A surface that mixes exposed hydrophobic side chains with lysines and arginines poses an awkward problem: a binder has to cover the greasy patches without burying the neighbouring charges unpaired. This site, on a DNA-binding PadR family transcriptional regulator from Selenomonadales, also includes an asparagine-rich stretch with polar groups of its own to satisfy.

Target sequence: MRLTNKEKKVWIKHITGLLILRILKDRPAYGNQIADEIKRETQETINPNPNFIYPLLREMEENGYVEGSWENPNTRGKRIYTIAESGFVYFEQLKEAAQAKFLELERRQKLIRRFLFEE

The starting design was a 68-residue minibinder, with two helices joined by a loop.

Starting sequence: MTDDEAREEFEELLDDIFVFLAAANLDAALHSEDETMDEIMDKAIAMAEGVRPASYAEFEELIAEKNQ

The two are predicted to dock like this:
Amino acid sequence: MRLTNKEKKVWIKHITGLLILRILKDRPAYGNQIADEIKRETQETINPNPNFIYPLLREMEENGYVEGSWENPNTRGKRIYTIAESGFVYFEQLKEAAQAKFLELERRQKLIRRFLFEE
Amino acid sequence: MTDDEAREEFEELLDDIFVFLAAANLDAALHSEDETMDEIMDKAIAMAEGVRPASYAEFEELIAEKNQ
């Protein structure tokens, strides 16, 4: 069954959120550092737009998965993010969901390959 | 499996792949500074889905070659 547009948006957020949380498990980071690290680790395949990554970080903070604080509370310059206790749990949930999707992809790819090229 | 069952499996494979491809289309260079998160996701999804017709055409060629 085909995914709805809403479901696709949820998955885009889950994939990016998984990457964000993996980075923050290692150390606290600013939003631009998170974006740069995602770009580096995905060999520049994923380079999240600031108008995507910052609202996503704010959503994750509102949901309690990360904590943020302003470098300077008066100027609202850079915001430092750290993974919250519930963020570790959420990371494992996102990781499990992603692993299940990759296993399904692998199953389908193998099935189609055999259909096309084996008798 | 039948050719039609294979077409169904291929469609589902594309649906799953296009979710990951859409994440690549979040690229800063592909969007203006005025776009919202939702608008960026809409465009990223549409760009990924734009590959679907060519992907089906290639799959049909492979089925035709298999049946020869």

All structures and changes in binding described here came from prediction, not measurement. Each round tested a variant of the parent sequence, meaning the best design up to that point.

## Round 1: position 13

The replacement p.Leu13Phe performed on a par with the parent sequence in silico and was not kept. In the binder's first helix, Leu13 lay against target Leu105, Arg108 and Ile112. Phenylalanine retained these and reached target Gln109, while binder Ile17 met target Leu105. Leucine apparently already covered this patch adequately.

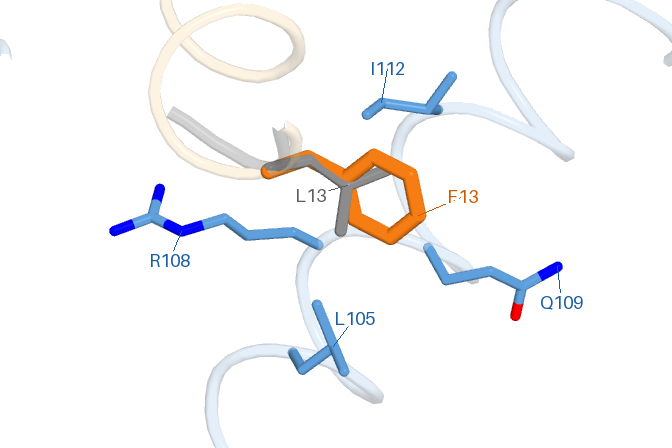
The p.Leu13Phe replacement, with the old side chain in gray, the new one in orange, and target Leu105, Arg108, Gln109 and Ile112 in blue. Here and below, any dashes link polar atoms that lie close in one sampled model; the description keeps to bonds found in a majority of the models.

## Round 2: position 41

In the second helix, p.Met41Gln made no appreciable difference in silico, so methionine stayed. It had rested against target Lys9, Ile12, Lys13 and Phe52. Glutamine gave up Ile12 and Lys13 but hydrogen-bonded to the backbone of Lys9, plausibly an even exchange of nonpolar for polar contact.

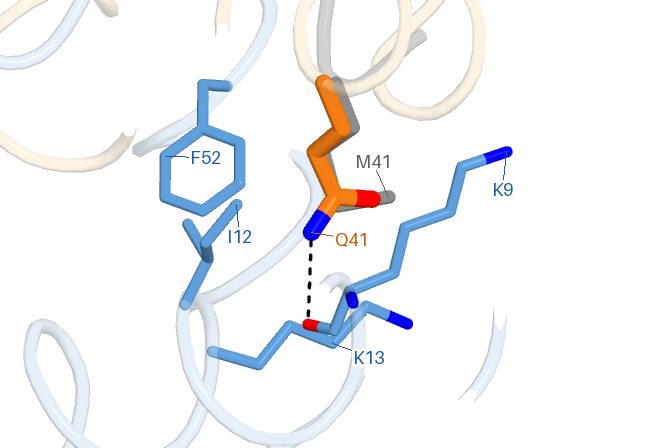
Binder p.Met41Gln beside target Lys9, Ile12, Lys13 and Phe52.

## Round 3: position 28

The p.Ala28Pro variant outperformed the parent sequence in silico and took its place. In the binder's loop, alanine had made a main-chain hydrogen bond with target Asn47. Proline instead nestled against target Asn47, Asn49 and Pro50, and binder Asp27 also met Asn47, although binder Met41 lost target Ile12. The ring may have stiffened the loop while supplying a surface that fitted the target's own turn.

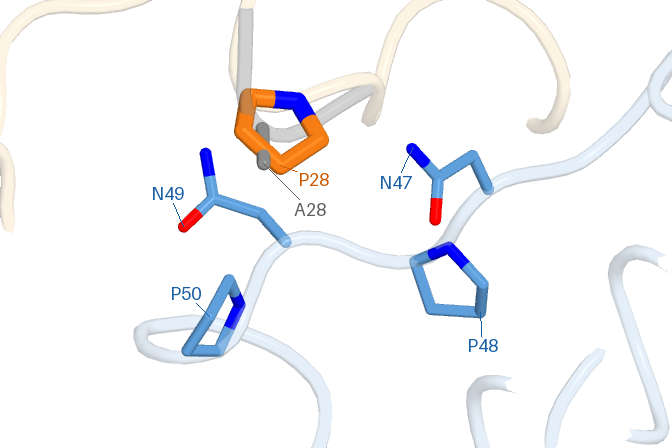
Binder p.Ala28Pro with target Asn47, Pro48, Asn49 and Pro50.

## Round 4: position 59

With p.Phe59Ala, the design underperformed by a wide margin in silico and was discarded. Phe59 had reached from the second helix to target Ile112 and Leu116, whereas alanine made no lasting contact. Binder Phe20 also lost target Phe102. Removing the ring probably uncovered a hydrophobic patch, and added packing between binder Asp16 and target Lys101 did not compensate.

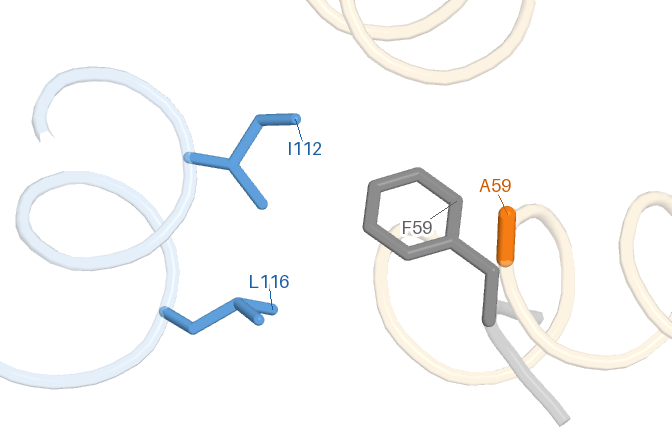
Binder p.Phe59Ala opposite target Ile112 and Leu116.

## Round 5: positions 20 and 26

Together, p.Phe20Asp and p.Leu26Phe underperformed in silico, and neither was retained. Binder Phe20 had contacted target Ile15, Lys101 and Phe102, and aspartate held none of them. Phe26 preserved leucine's contacts with target Ile12 and Phe52 and its main-chain bond to Asn49. A carboxylate facing a largely nonpolar patch seems the likelier liability, but the replacements were not tested separately.

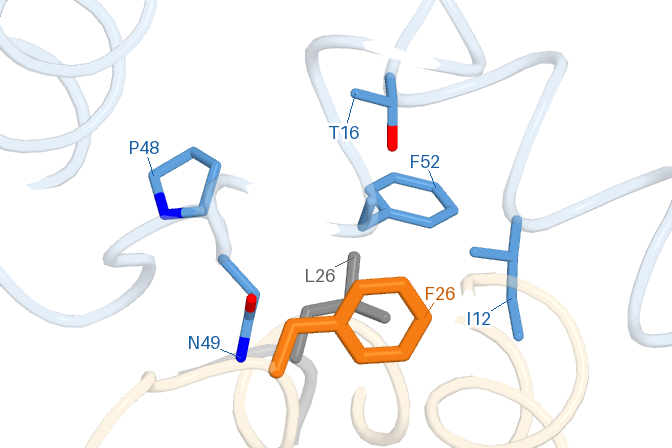
Binder p.Leu26Phe among target Ile12, Thr16, Pro48, Asn49 and Phe52.

## Round 6: position 28

The replacement p.Pro28Leu underperformed the parent sequence in silico, so proline remained. Leucine lost the ring's contacts with target Asn47, Asn49 and Pro50 and found no stable partner, despite gains elsewhere such as binder Ile40 against target Phe52. With both alanine and leucine ranking below proline, shape or backbone restraint seemed to matter more than hydrophobic bulk.

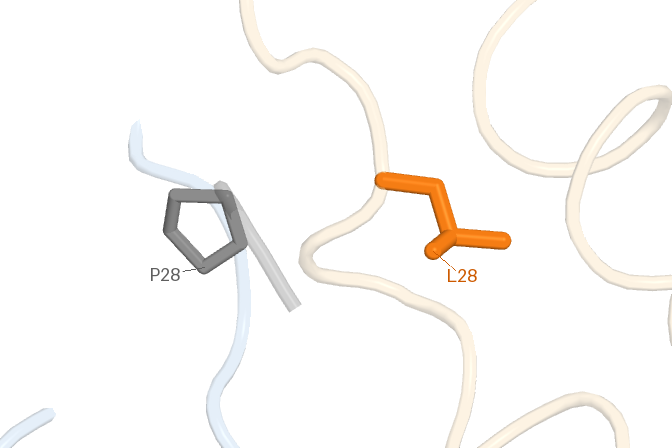
Binder p.Pro28Leu, with the old binder overlaid on the new pose and no target residue near enough to draw.

## Round 7: positions 2 and 35

A variant combining p.Thr2Trp and p.Glu35Gln severely underperformed in silico and was dropped. Binder Thr2 had only grazed target Phe115. Tryptophan lay on Phe115 and Leu116, but the binder's Met1 lost target Leu111 and Phe115, and its Glu9 lost target Ile112. In the loop, Gln35 kept the backbone hydrogen bond to target Asn51 while shedding a negative charge. Disruption at the amino terminus, the missing charge, or both could have been responsible.

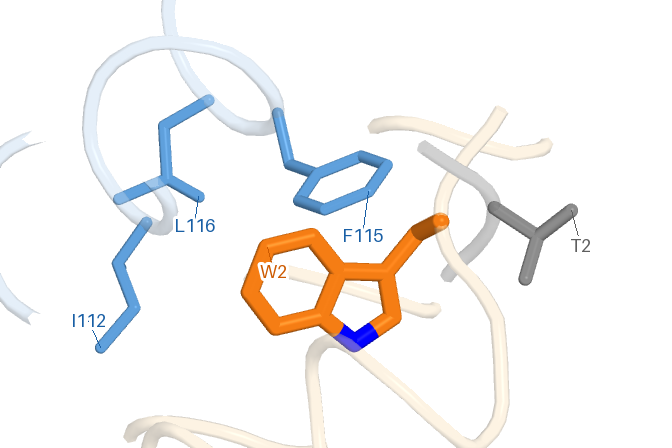
Binder p.Thr2Trp near target Ile112, Phe115 and Leu116.

## Round 8: position 26

Introducing p.Leu26Pro gave a design that underperformed in silico, and leucine was kept. At the end of the first helix, Leu26 had touched target Ile12 and Phe52 and formed a main-chain hydrogen bond with Asn49. Proline lost all of this, and binder Asp27 parted from target Asn47. Proline lacks an amide hydrogen and often distorts helices, which may explain why new packing elsewhere could not rescue it.

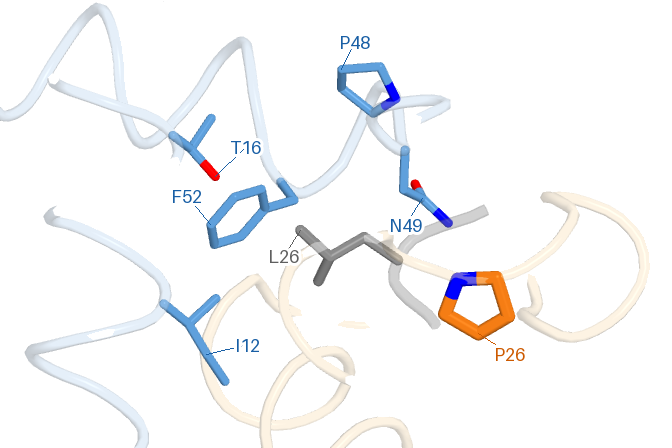
Binder p.Leu26Pro with target Ile12, Thr16, Pro48, Asn49 and Phe52.

## Round 9: positions 6 and 24

The pair p.Ala6Gln and p.Ala24Ser underperformed the parent sequence in silico and was set aside. Gln6 kept alanine's contact with target Phe115 and added Ile112, which binder Phe59 relinquished. Ala24 had sat against target Thr45, whereas serine only brushed Thr45 and Ile46. Both replacements put polar groups where a methyl had made contact, and either could have carried the cost.

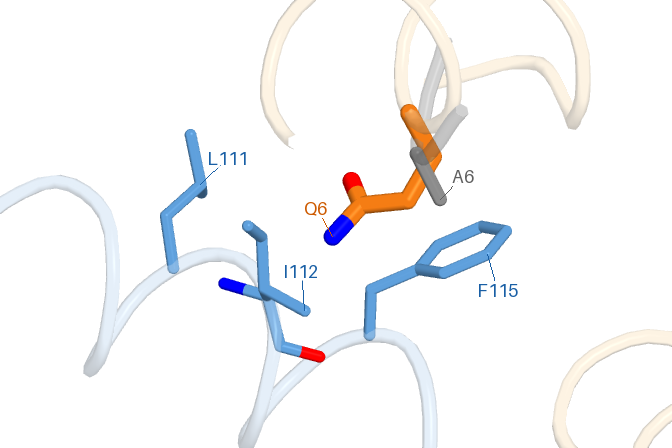
Binder p.Ala6Gln beside target Leu111, Ile112 and Phe115.

## Round 10: position 23

With p.Ala23Leu, the design outperformed the parent sequence in silico and was carried forward. From the first helix, alanine had scarcely reached target Ile46. Leucine engaged target Ile12, Ile15 and Ile46 together, probably filling a hydrophobic space between the target's helix and loop that a methyl group had left open.

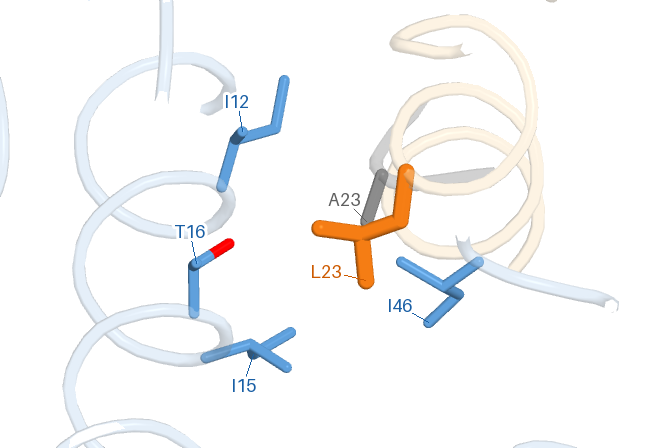
Binder p.Ala23Leu among target Ile12, Ile15, Thr16 and Ile46.

## Round 11: position 35

The single replacement p.Glu35His underperformed heavily in silico and was rejected. The hydrogen bond from this residue's backbone to target Asn51 disappeared, and histidine made no persistent contact instead. Since the bond had come from the main chain, the effect was probably indirect, with a bulky ring in place of an acid perhaps changing how the binder's loop sat.

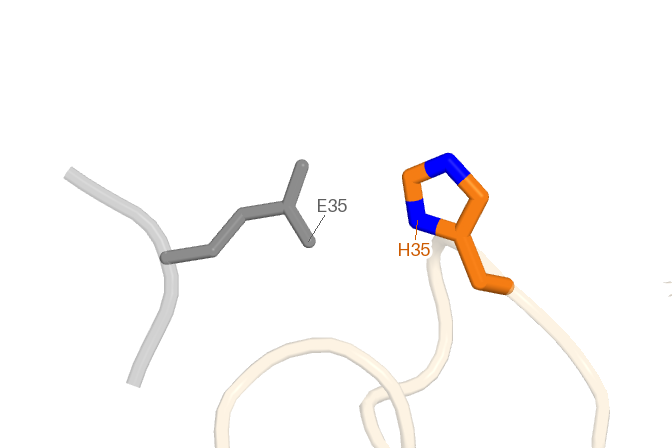
Binder p.Glu35His, with the old binder superimposed on the new pose and no target residue within drawing range.

## Round 12: positions 18 and 35

Combined, p.Phe18Ile and p.Glu35Asp outperformed the parent sequence in silico, and both were adopted. Binder Phe18 had lacked a consistent partner, while isoleucine leaned on target Lys8. Asp35 preserved the backbone bond to target Asn51. The gain could have come from packing on the lysine's aliphatic stem, from a shorter acid settling the loop, or from both.

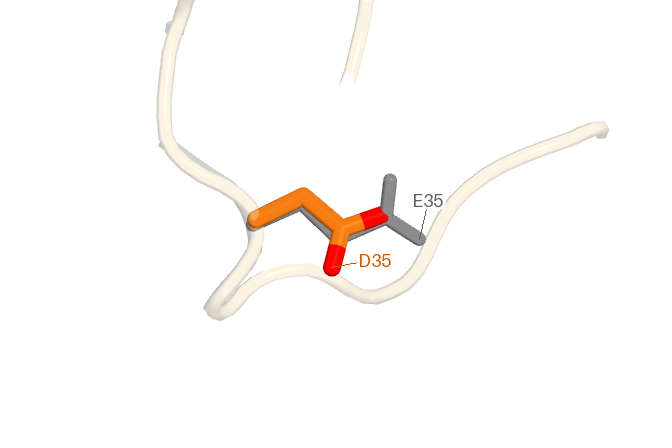
Binder p.Glu35Asp, with no target residue close enough to show.

## Round 13: position 16

Lengthening an acid through p.Asp16Glu left performance essentially unchanged in silico, and aspartate stayed. In the parent sequence, Asp16 touched target Lys101 and Leu105 and formed salt bridges with Lys101 and Arg108. Glutamate kept everything except the Lys101 bridge, suggesting that this particular ion pair was dispensable.

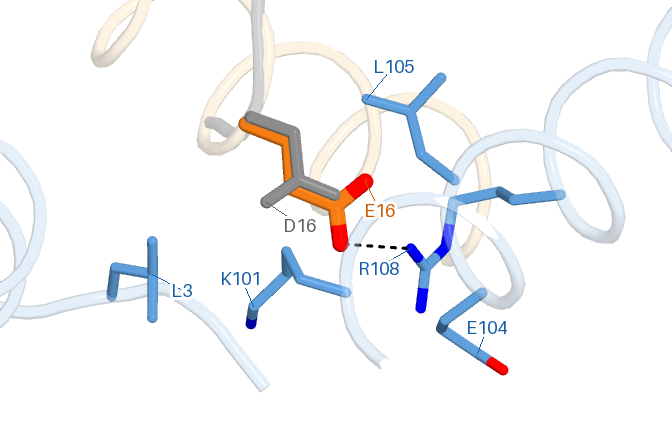
Binder p.Asp16Glu with target Leu3, Lys101, Glu104, Leu105 and Arg108.

## Round 14: positions 37 and 59

The combination of p.Met37Glu and p.Phe59Leu roughly matched the parent sequence in silico and was not adopted. Binder Met37 had contacted target Lys13, Phe52, Pro55 and Leu56. Glutamate kept Phe52 and Pro55 and formed a salt bridge with Lys13, but approached the like charge of target Glu59. Binder Leu59 held target Leu116 while losing Ile112. Unlike alanine, leucine seemingly preserved enough hydrophobic cover, although this pairing alone could not exclude offsetting effects.

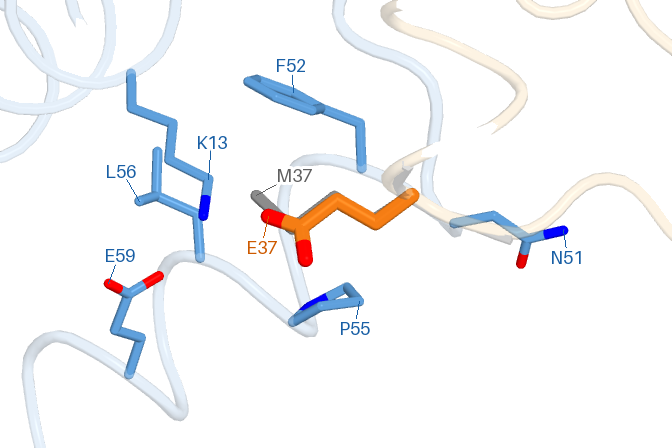
Binder p.Met37Glu near target Lys13, Phe52, Pro55, Leu56 and Glu59.

## Round 15: position 37

On its own, p.Met37Glu also ran level with the parent sequence in silico, which left methionine in place. The salt bridge to target Lys13 reappeared, perhaps balancing the loss of target Leu56 and repulsion from target Glu59. By comparison with the previous round, leucine at binder position 59 had cost little, at least alongside Glu37.

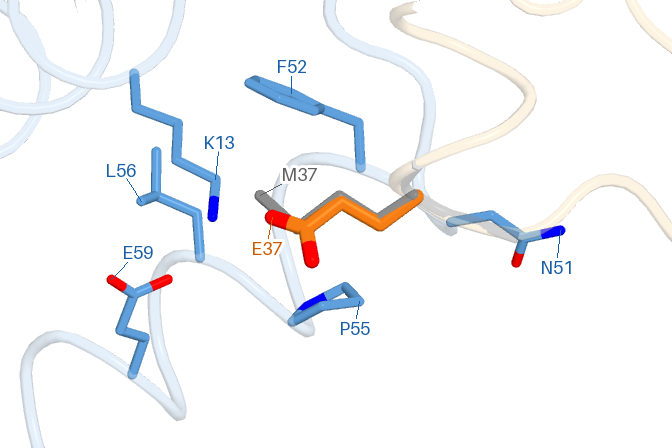
Binder p.Met37Glu facing target Lys13, Asn51, Phe52, Pro55, Leu56 and Glu59.

## Round 16: position 9

Removing a charge with p.Glu9Ala was about neutral in silico, and the parent sequence stood. Binder Glu9 had formed salt bridges with target Arg107 and Arg108 and lain against Arg108, Leu111 and Ile112. Alanine retained only the packing on Arg108 and Ile112. The bridges may have contributed little because water competes for such charges, and other binder acids also served Arg108.

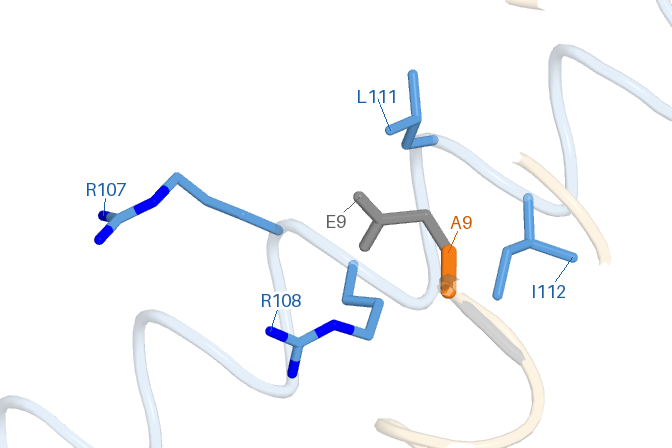
Binder p.Glu9Ala opposite target Arg107, Arg108, Leu111 and Ile112.

## Round 17: position 12

The p.Glu12Trp variant neither outperformed nor underperformed in silico and went no further. Tryptophan kept the hydrogen bond to the backbone of target Met1 and the packing on Met1 and Arg108, exchanged target Arg2 for Leu3, and forfeited the Arg108 salt bridge. Binder Arg52 gained target Arg2, while binder Glu9 and Leu13 stopped packing against Arg108. The ring seemed to redistribute contacts without net benefit.

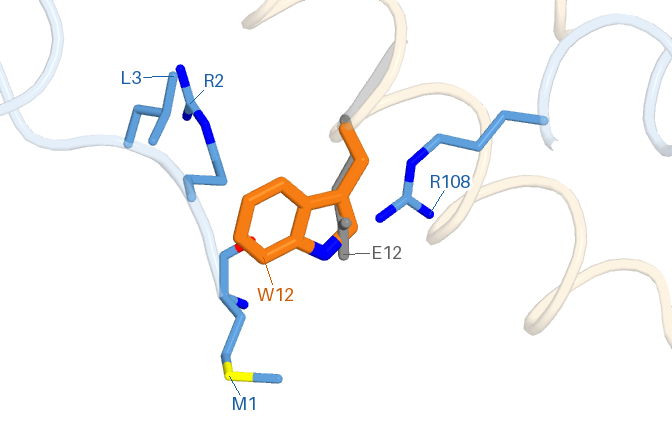
Binder p.Glu12Trp beside target Met1, Arg2, Leu3 and Arg108.

## Round 18: positions 6 and 39

Pairing p.Ala6Val with p.Glu39Gln produced no clear change in silico, and neither was kept. Val6 added target Ile112 to alanine's contact with Phe115, but binder Phe59 lost Ile112 and binder Glu9 lost target Leu111, suggesting that neighbours were competing for the same surface. Neither side chain at position 39, in the second helix, steadily engaged the target.

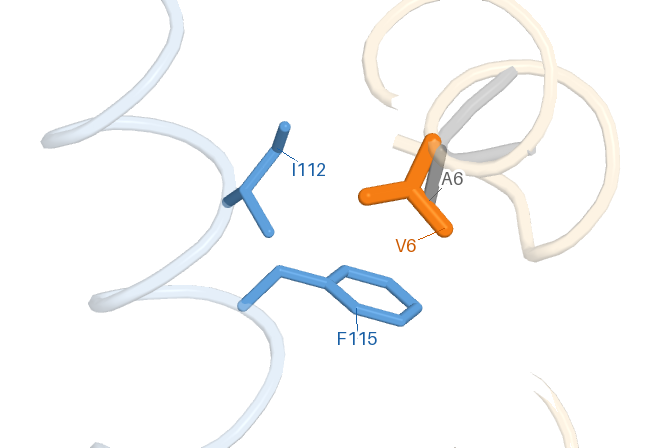
Binder p.Ala6Val next to target Ile112 and Phe115.

## The resulting design

The best design was the round 12 variant, carrying p.Phe18Ile, p.Ala23Leu, p.Ala28Pro and p.Glu35Asp. It far outperformed the starting design in silico, and its interface was predicted with confidence.

Final sequence: MTDDEAREEFEELLDDIIVFLALANLDPALHSEDDTMDEIMDKAIAMAEGVRPASYAEFEELIAEKNQ

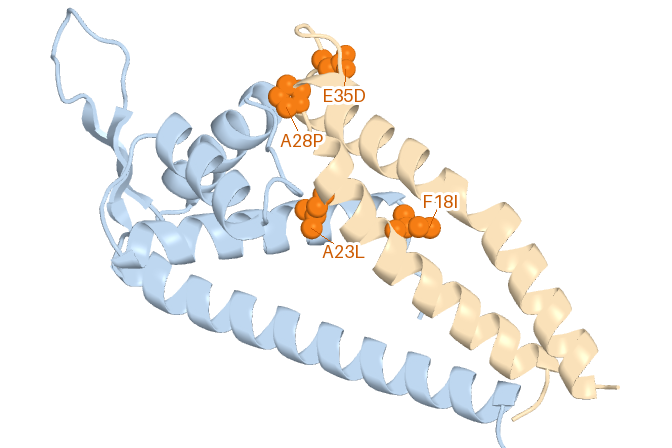
The whole final complex, with the target in pale blue, the binder in pale orange and side chains that differ from the start as orange spheres.

## What this target asks of a binder

The predictions favored hydrophobic cover in two regions. Around target Ile12, Ile15, Ile46 and Phe52, they preferred leucine at binder positions 23 and 26, with Phe20 alongside, although that residue was changed only in a pair. Over target Ile112 and Leu116, they called for a substantial nonpolar side chain at binder position 59, either phenylalanine or, apparently, leucine.

In the binder's loop, they favored Pro28 against the target's asparagine-rich turn, with backbone hydrogen bonds maintained to target Asn49 and Asn51. The better-ranked designs kept an acid at binder position 35, and the best paired Asp35 with Ile18. Other binder acids complemented the target's basic residues, but individual salt bridges from positions 9, 12 and 16 appeared expendable, and positions 37 and 41 tolerated the polar residues tried.

The models argued against alanine at binder position 59, proline at 26, leucine at 28 and histidine at 35. Less certainly, since the evidence came from paired replacements, they discouraged aspartate at 20, tryptophan at 2, glutamine at 35 and polar residues at 6 or 24. Added bulk improved predicted binding where it reached poorly covered hydrophobic surface, as at position 23, and offered little where the binder already made contact, as at 12 and 13.